A nanobody against an archaeal molybdopterin synthase sulfur carrier subunit

The surface this nanobody covers on the archaeal molybdopterin synthase sulfur carrier subunit spans a strand and two helical segments with their adjoining loops, mixing aliphatic and charged side chains. All structures and binding changes described here are computational predictions, not measurements.

Target sequence: MDFQVHCESAVSGPDRSERRAIIVRVLFFGPLAESLGERQVEIPLEFGTTIAQLIERLGLDDFVSGGLRVAIDGNLVNEFDSAIKDSSELAFLPPVSGG

Starting binder: QVQLVESGGGLVQAGGSLRLSCAASGNIYRLNEMGWYRQTPGSQRELVATIFGWLTGRAGNTNYVDSVKGRFTISGDNAKNTVYLQMSSLKPEDTAVYYCNLMKFGATPEGAGDYWGQGTQVTVSS

Predicted structure:
């Protein structure tokens, strides 16, 4: 049993030893937003996290394979292997249909 | 503020089982990722298991390091704001301090952040 009286080691803010200093805005649209119950969140990420890693971590691989599109700062992307920059805005957009 | 309270560590024989608990309290955003990391002296903290979206009513998206797949199971209990790590078939190599982590999502950049518990020792004797 841990007898320490301290509750937690850190409040909000980057931990320099772990390099979790970037914060990105993520937008969810369509069925994904309905499923998660959120349309917009701020997510802390490690420096160097790629779009592909974020997709896997959030469990979105099947949605993207099913036609969900990804945009960064308003620009659609076709390659997911680049690092996400601090303060980027990522959007997970529904497939184009009916139009 | 966020508080993470870990419990369930201890001494166990190889082949045994333990269940770690991490109770989260305070201003927790509904979307978040929680998980367990472990560390031995002189090494960097290693990911063990994570669960994303466990408070949304979905089953949660889980991830595990390869060395624990099939032996450890992470799960969440929405009613208790608690995440569990069920550890089975424990090996001496699993001996470490286990830390609970919350990657807190937020409505603003200032509300998002990374929180850690103080750690609980797991010791597996051969």
């Amino acid at each position: 049993m841990d007898f320490q009286v301290h509750c937690e080691s850190a409040v909000s803010g980057p931990d320099r030893s772990e390099r979790r200093a970037i914060i990105v805005r993520v937008l969810f649209f369509g069925p994904l937003a309905e499923s998660l119950g959120e349309r917009q969140v701020e997510i802390p990420l490690e420096f160097g996290t790629t779009i592909a890693q974020l997709i896997e971590r959030l469990g979105l691989d099947d949605f993207v394979s099913g036609g969900l599109r990804v945009a960064i700062d308003g620009n659609l992307v076709n390659e997911f292997d680049s690092a996400i920059k601090d303060s980027s805005e990522l959007a997970f957009l529904p497939p184009v249909s009916g139009g | 503020q966020v508080q993470l309270v870990e419990s369930g560590g201890g001494l166990v024989q190889a082949g045994g089982s333990l269940r770690l608990s991490c109770a989260a309290s305070g201003n927790i955003y509904r979307l978040n990722e929680m998980g367990w990391y472990r560390q031995t002296p002189g090494s960097q903290r290693e990911l063990v298991a994570t669960i994303f979206g466990w408070l949304t009513g979905r089953a949660g998206n889980t991830n595990y390091v390869d060395s624990v797949k099939g032996r450890f199971t992470i799960s969440g209990d929405n009613a208790k704001n608690t995440v569990y790590l069920q550890m089975s078939s424990l090996k001496p190599e699993d001996t470490a301090v286990y830390y609970c982590n919350l990657m807190k999502f937020g409505a603003t950049p200032e509300g998002a952040g990374d929180y850690w518990g103080q750690g609980t020792q797991v010791t597996v004797s051969s």

Numbering is sequential along each chain and follows no antibody scheme. Initially, the binder's CDR1 lies against target E38, its CDR2 meets target L58, and its CDR3 follows the target strand from V41 to P44. Each mutant derives from the best design so far, the incumbent.

Judged against the starting design, the L31I+F52K+A112K mutant's predicted hold on the target is looser. The original side chains rest against target E38, L58 and E42, respectively. The mutant cannot be placed reliably. A lysine beside a leucine may be costly, but no single replacement can be blamed.

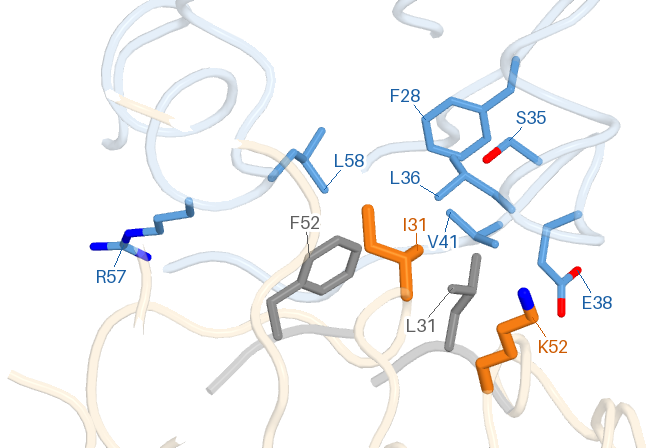
L31I and F52K near target L36, E38 and L58, with old side chains gray, new ones orange and target residues blue. Only one of the repeated predictions is pictured each time, with dashes for its possible hydrogen bonds; the text goes by what most predictions agree on, which may be fewer bonds.

In the K104L mutant, predicted recognition of the target is poorer. K104 in CDR3 only grazes target E42 and P44, and the leucine version has no dependable pose. A positive charge may be useful near this acidic strand.

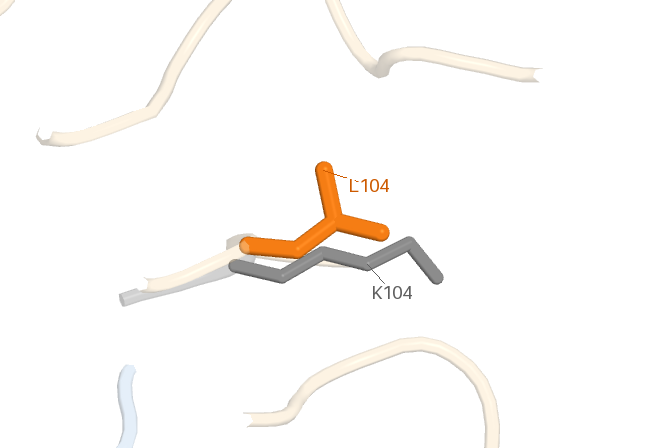
K104L, with no target residue close enough to be drawn.

Y115R is expected to make the binder bind the target worse. This CDR3 tyrosine has no stable partner on the target and the mutant's placement is uncertain, so the contacts do not explain the loss.

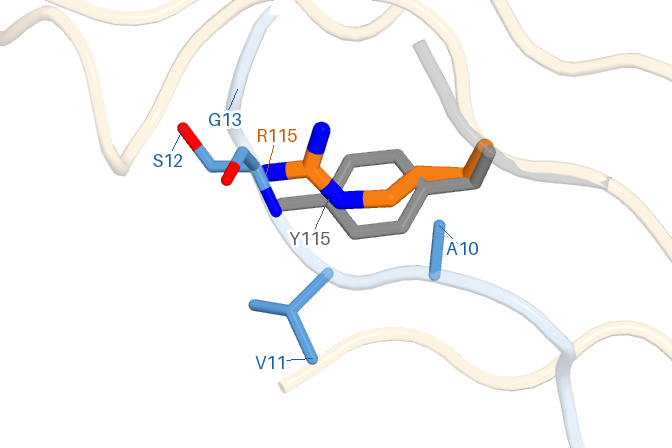
Y115R laid onto the incumbent's pose, near target A10 to G13.

In this model, R30E appears to leave the binder better at binding the target, and the mutant becomes the incumbent. R30 in CDR1 forms a salt bridge with target E38 and hydrogen bonds to the backbone of L36 and G37, whereas glutamate makes no lasting contact. The binder shifts, and its Y37, T50 and N101 gain hydrogen bonds to target R57, while its N61 and F105 release target E56 and L58, respectively. The gain plausibly comes from this repositioning.

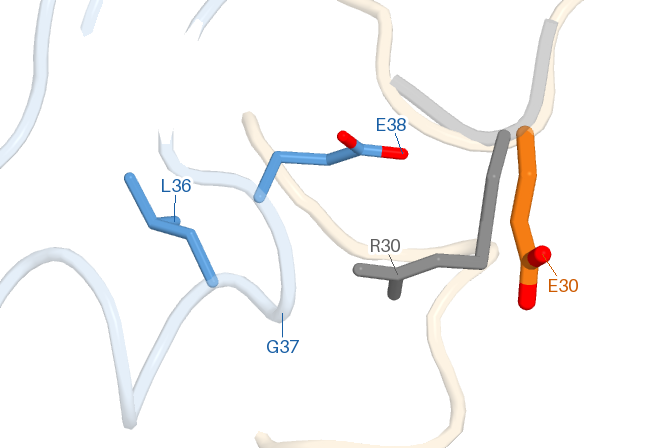
R30E beside target L36, G37 and E38.

When R58H+T108V is introduced into the incumbent, predicted binding is greatly weakened. R58 in CDR2 brushes target S35 and L36, and T108 in CDR3 brushes target E42. Such light contacts hardly account for the loss, and the mutant offers no reliable pose to inspect.

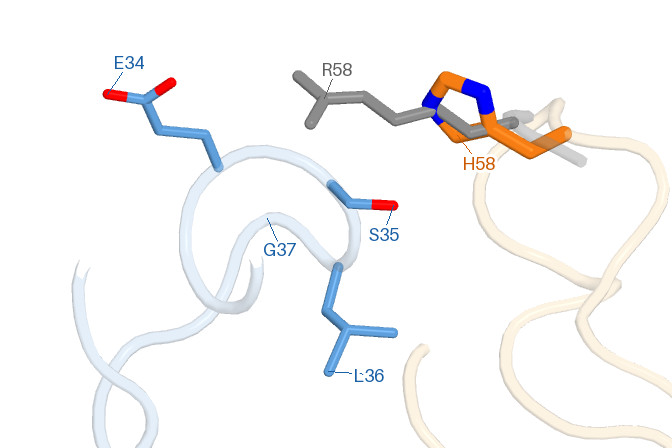
R58H laid onto the incumbent's pose, near target S35 and L36.

Against the incumbent, the E30K+M103N+K104R mutant's modelled hold is far firmer, and all three replacements are carried forward. In CDR3, M103 lies against target I43, P44 and R57; asparagine instead meets R20 and P44 and hydrogen bonds to the P44 backbone, as an amide is well suited to do. Binder K30 and R104 only skim target L36 and P44, respectively. The pose moves, with binder Y37 switching its hydrogen bond from target R57 to R20 and binder N61 regaining target E56. The new backbone bond is an attractive explanation, though its effect is not isolated.

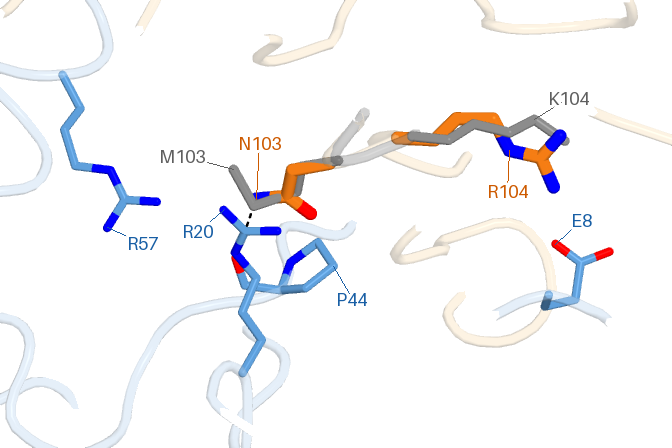
M103N and K104R near target R20, P44 and R57, with the old binder laid onto the new pose.

In the L31E+F52W+F105S mutant, computed recognition is far poorer. Binder L31 lies against target L36 and E38, binder F52 against target L36 and L58, and binder F105 against target V41, I43 and L58. No trustworthy pose emerges, but glutamate could repel target E38, tryptophan could crowd the leucines, and serine would cover little of the hydrophobic patch.

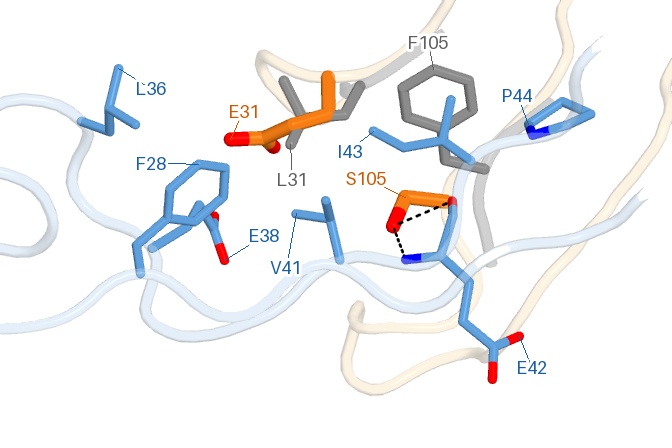
F105S and L31E with target L36, E38, V41 and I43.

L31S+R58L is predicted to make the binder bind far worse. Serine removes most of the side chain that covers target L36 and E38, and leucine cannot reproduce the side-chain hydrogen bonding of binder R58, now bonded to target S35. Either could matter, as the mutant's position is unresolved.

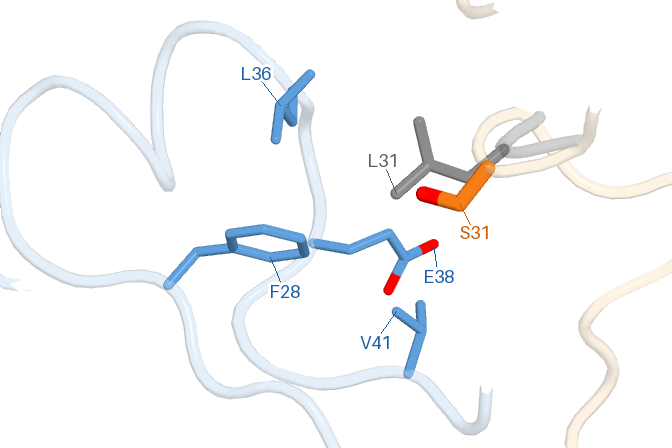
L31S laid onto the incumbent's pose, near target L36 and E38.

In the model, F52Y+N103Y+F105M leaves the binder much worse at binding. The replacements alter both phenylalanines that cover the target's aliphatic residues and put a bulky ring where asparagine bonds to target P44. A poorer fit seems likely, although there is no firm pose to show it.

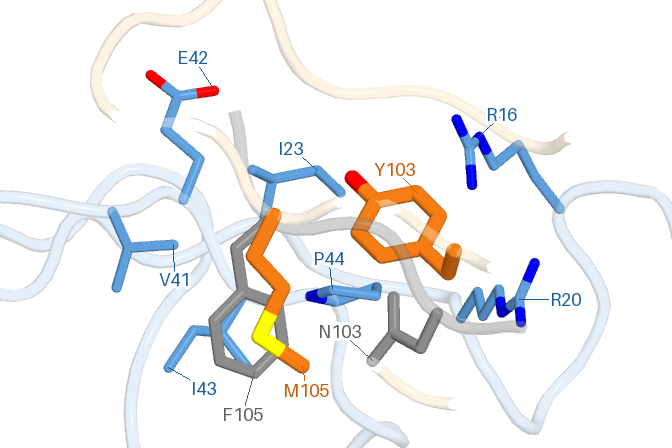
N103Y and F105M near target R20, V41, I43 and P44.

When P109F+Y115R is introduced, modelled binding is sharply weakened. P109 in CDR3 sits against target E42, while binder Y115 still lacks a consistent contact. The mutant is not convincingly placed. Losing proline may loosen the loop, but Y115R is also unfavorable alone in the starting design.

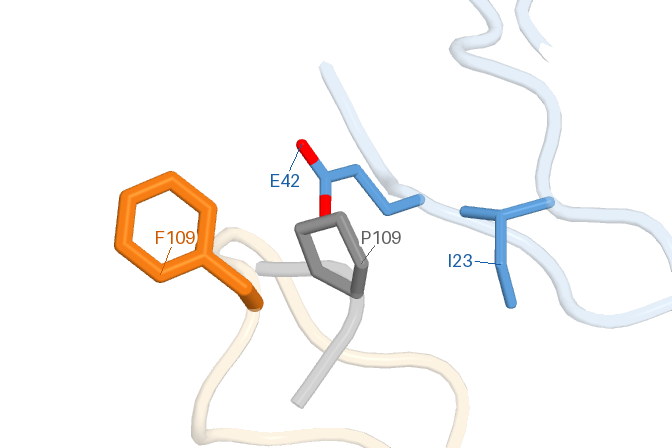
P109F beside target I23 and E42.

Compared with the incumbent, the G111E+D114N mutant has a firmer predicted hold, and both CDR3 replacements are kept. Position 111 makes no stable contact before or after, while position 114 trades a salt bridge with target R20 for a glancing touch on P44. As the binder shifts, its Y37 and N101 let go of target R20, but its Y29 hydrogen bonds to target E38 and its K30 engages target G37 and E38. The benefit may therefore be indirect, arising from a better seated CDR1.

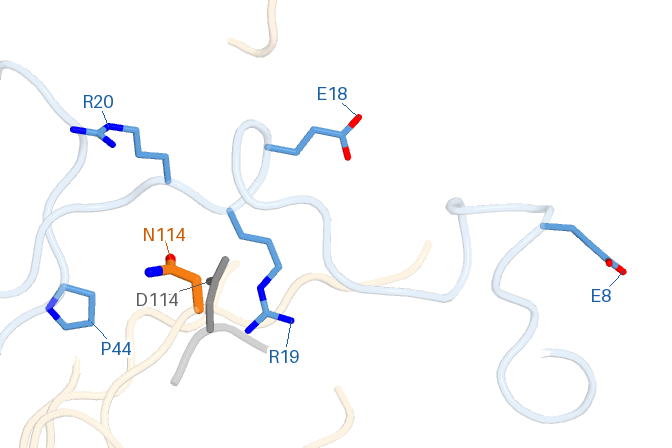
D114N near target R20 and P44.

In the Y29R+N103E mutant, predicted recognition is much poorer. Binder position 29 exchanges its hydrogen bond to target E38 for a salt bridge, and position 103 leaves target P44 to pair with R16. The pose changes, and binder K30 loses target G37 and E38. The new charge pairs apparently fail to repay what is displaced.

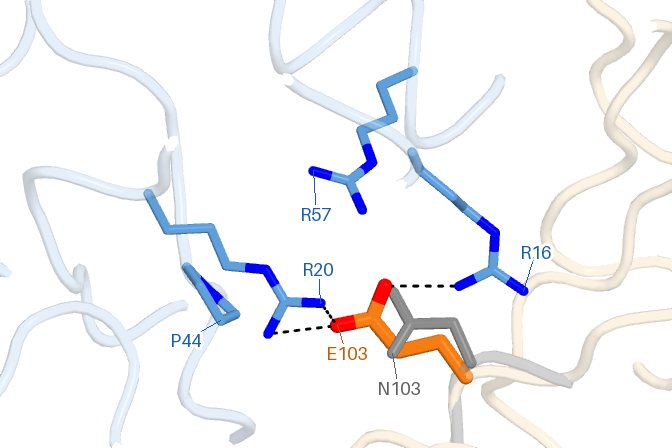
N103E near target R16 and P44, with the old binder laid onto the new pose.

P109N is expected to make the binder bind far worse. Asparagine still rests against target E42, yet the binder moves and its K30 disengages from target G37 and E38. Proline restricts the backbone, so its value may lie in shaping CDR3.

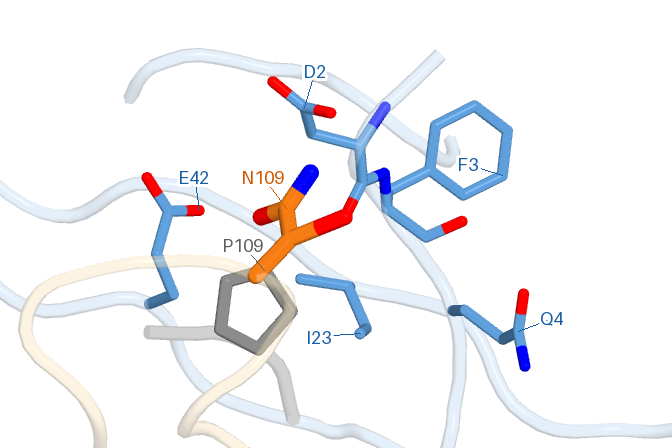
P109N near target I23 and E42.

As modelled, N103L+G106H+P109R leaves the binder far worse at binding. Leucine keeps contact with target P44 but loses the hydrogen bond, histidine preserves glycine's backbone pairing with target E42, and arginine touches target I23 as well as E42. CDR3 thus stays on the strand, but the shifted CDR1 loses bonds to target G37 and E38, which may explain the decline.

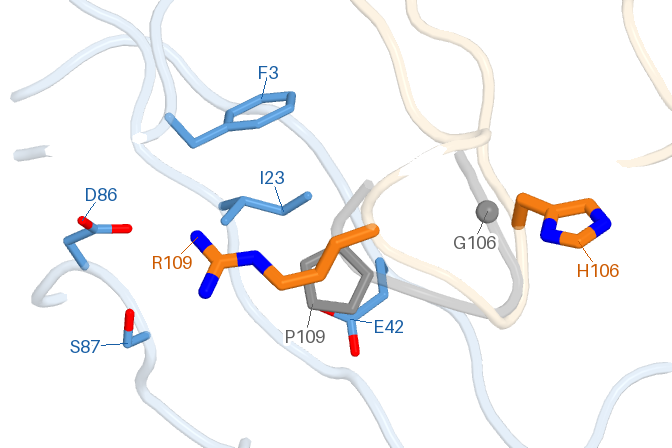
P109R and G106H near target I23 and E42, with the old binder laid onto the new pose.

When Y29S is introduced, computed binding is weakened. Tyrosine hydrogen bonds to target E38, which serine is presumably too short to reach. The binder also shifts, and its neighboring K30 loses target G37 and E38, suggesting that these CDR1 residues support each other.

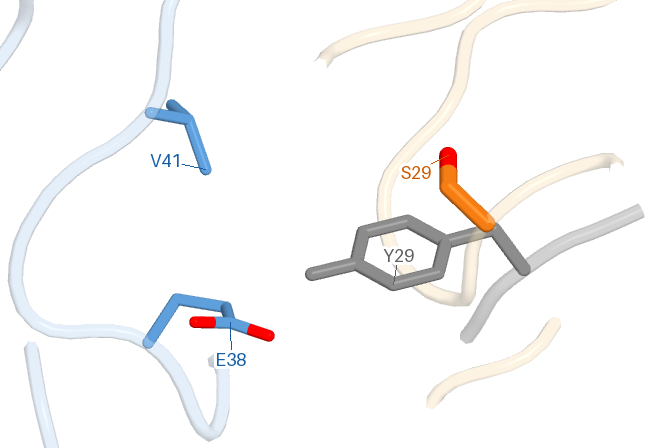
Y29S with target E38 and V41.

Judged against the incumbent, the K30R+N103E mutant's predicted hold is far looser. The original residues bond to target G37 and E38 and to the target P44 backbone, respectively. The mutant has no reliable placement, but charged glutamate cannot donate a side-chain hydrogen bond as asparagine can, which may contribute.

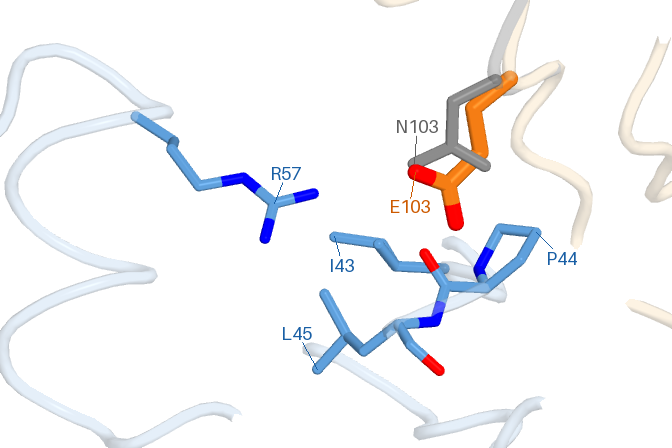
N103E laid onto the incumbent's pose, near target P44 and R57.

With K30R alone, predicted recognition is about the same, and the incumbent stays. Arginine bonds to the backbone of target L36 in place of lysine's contacts with G37 and E38, and binder Y29 loses its bond to target E38. This tolerance points to N103E as the main liability in the preceding pair.

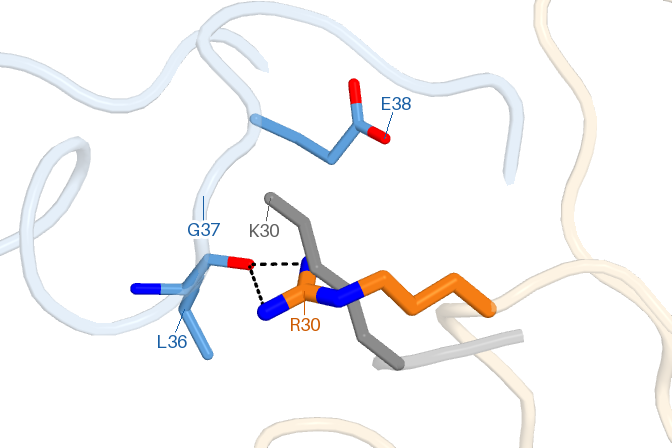
K30R beside target L36, G37 and E38.

R58I+F105L+A112I is predicted to make the binder bind much worse. Binder R58 lies against target S35, binder F105 covers target V41, I43 and L58, and binder A112 fits against target E42 and P44. Leucine may underfill the patch and isoleucine may crowd the strand, but the mutant's pose is too uncertain to tell.

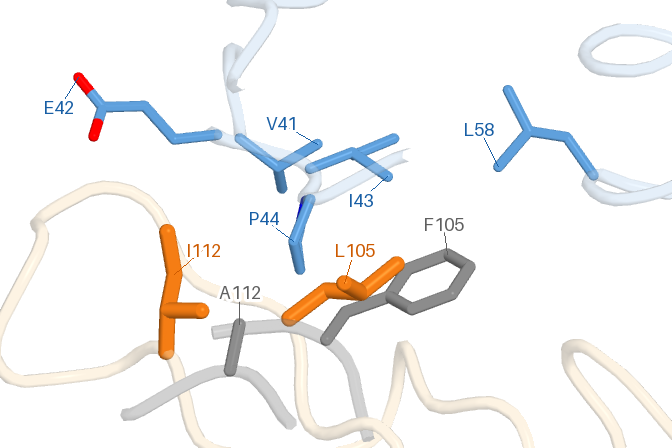
F105L and A112I along target V41 to P44, with target L58.

The best design overall is R30K+M103N+K104R+G111E+D114N, which has a confidently modelled interface and is predicted to bind far better than the starting nanobody.

Final binder: QVQLVESGGGLVQAGGSLRLSCAASGNIYKLNEMGWYRQTPGSQRELVATIFGWLTGRAGNTNYVDSVKGRFTISGDNAKNTVYLQMSSLKPEDTAVYYCNLNRFGATPEEAGNYWGQGTQVTVSS

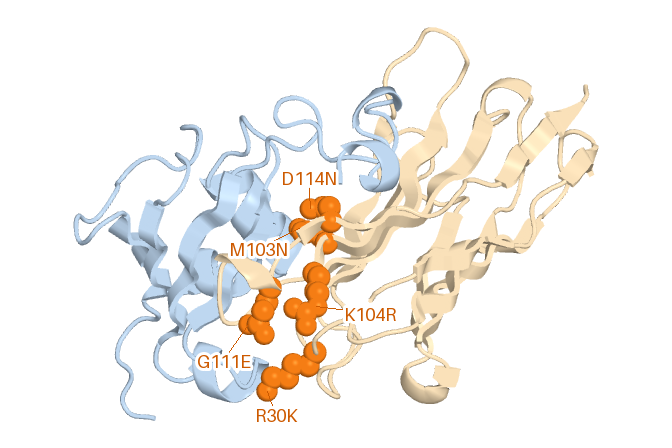
The final complex, with the target pale blue, the binder pale orange and side chains that differ from the start as orange spheres.

The predictions favor a binder that covers the target's aliphatic residues with hydrophobic side chains: F105 over target V41, I43 and L58, F52 over target L36 and L58, and L31 against target L36. Every mutant altering these positions fares worse, although always with several replacements at once. Along the strand, the favored CDR3 pairs its G106 backbone with target E42, offers the neutral amide of N103 to target P44, and keeps a rigid P109 and a small A112.

Around this center, the favored contacts are polar. Binder Y29 reaches target E38, binder E33 pairs with target R57, and framework N61 and N63 bond to the target backbone around E56. Lysine and arginine serve about equally at binder position 30, where the earlier gain with glutamate suggests that overall seating can outweigh a salt bridge. The predictions argue against shortening Y29 to serine, exchanging P109, or giving the binder glutamate at 103, leucine at 104 or arginine at 115, and against new contacts that come at the price of pulling CDR1 off the target loop.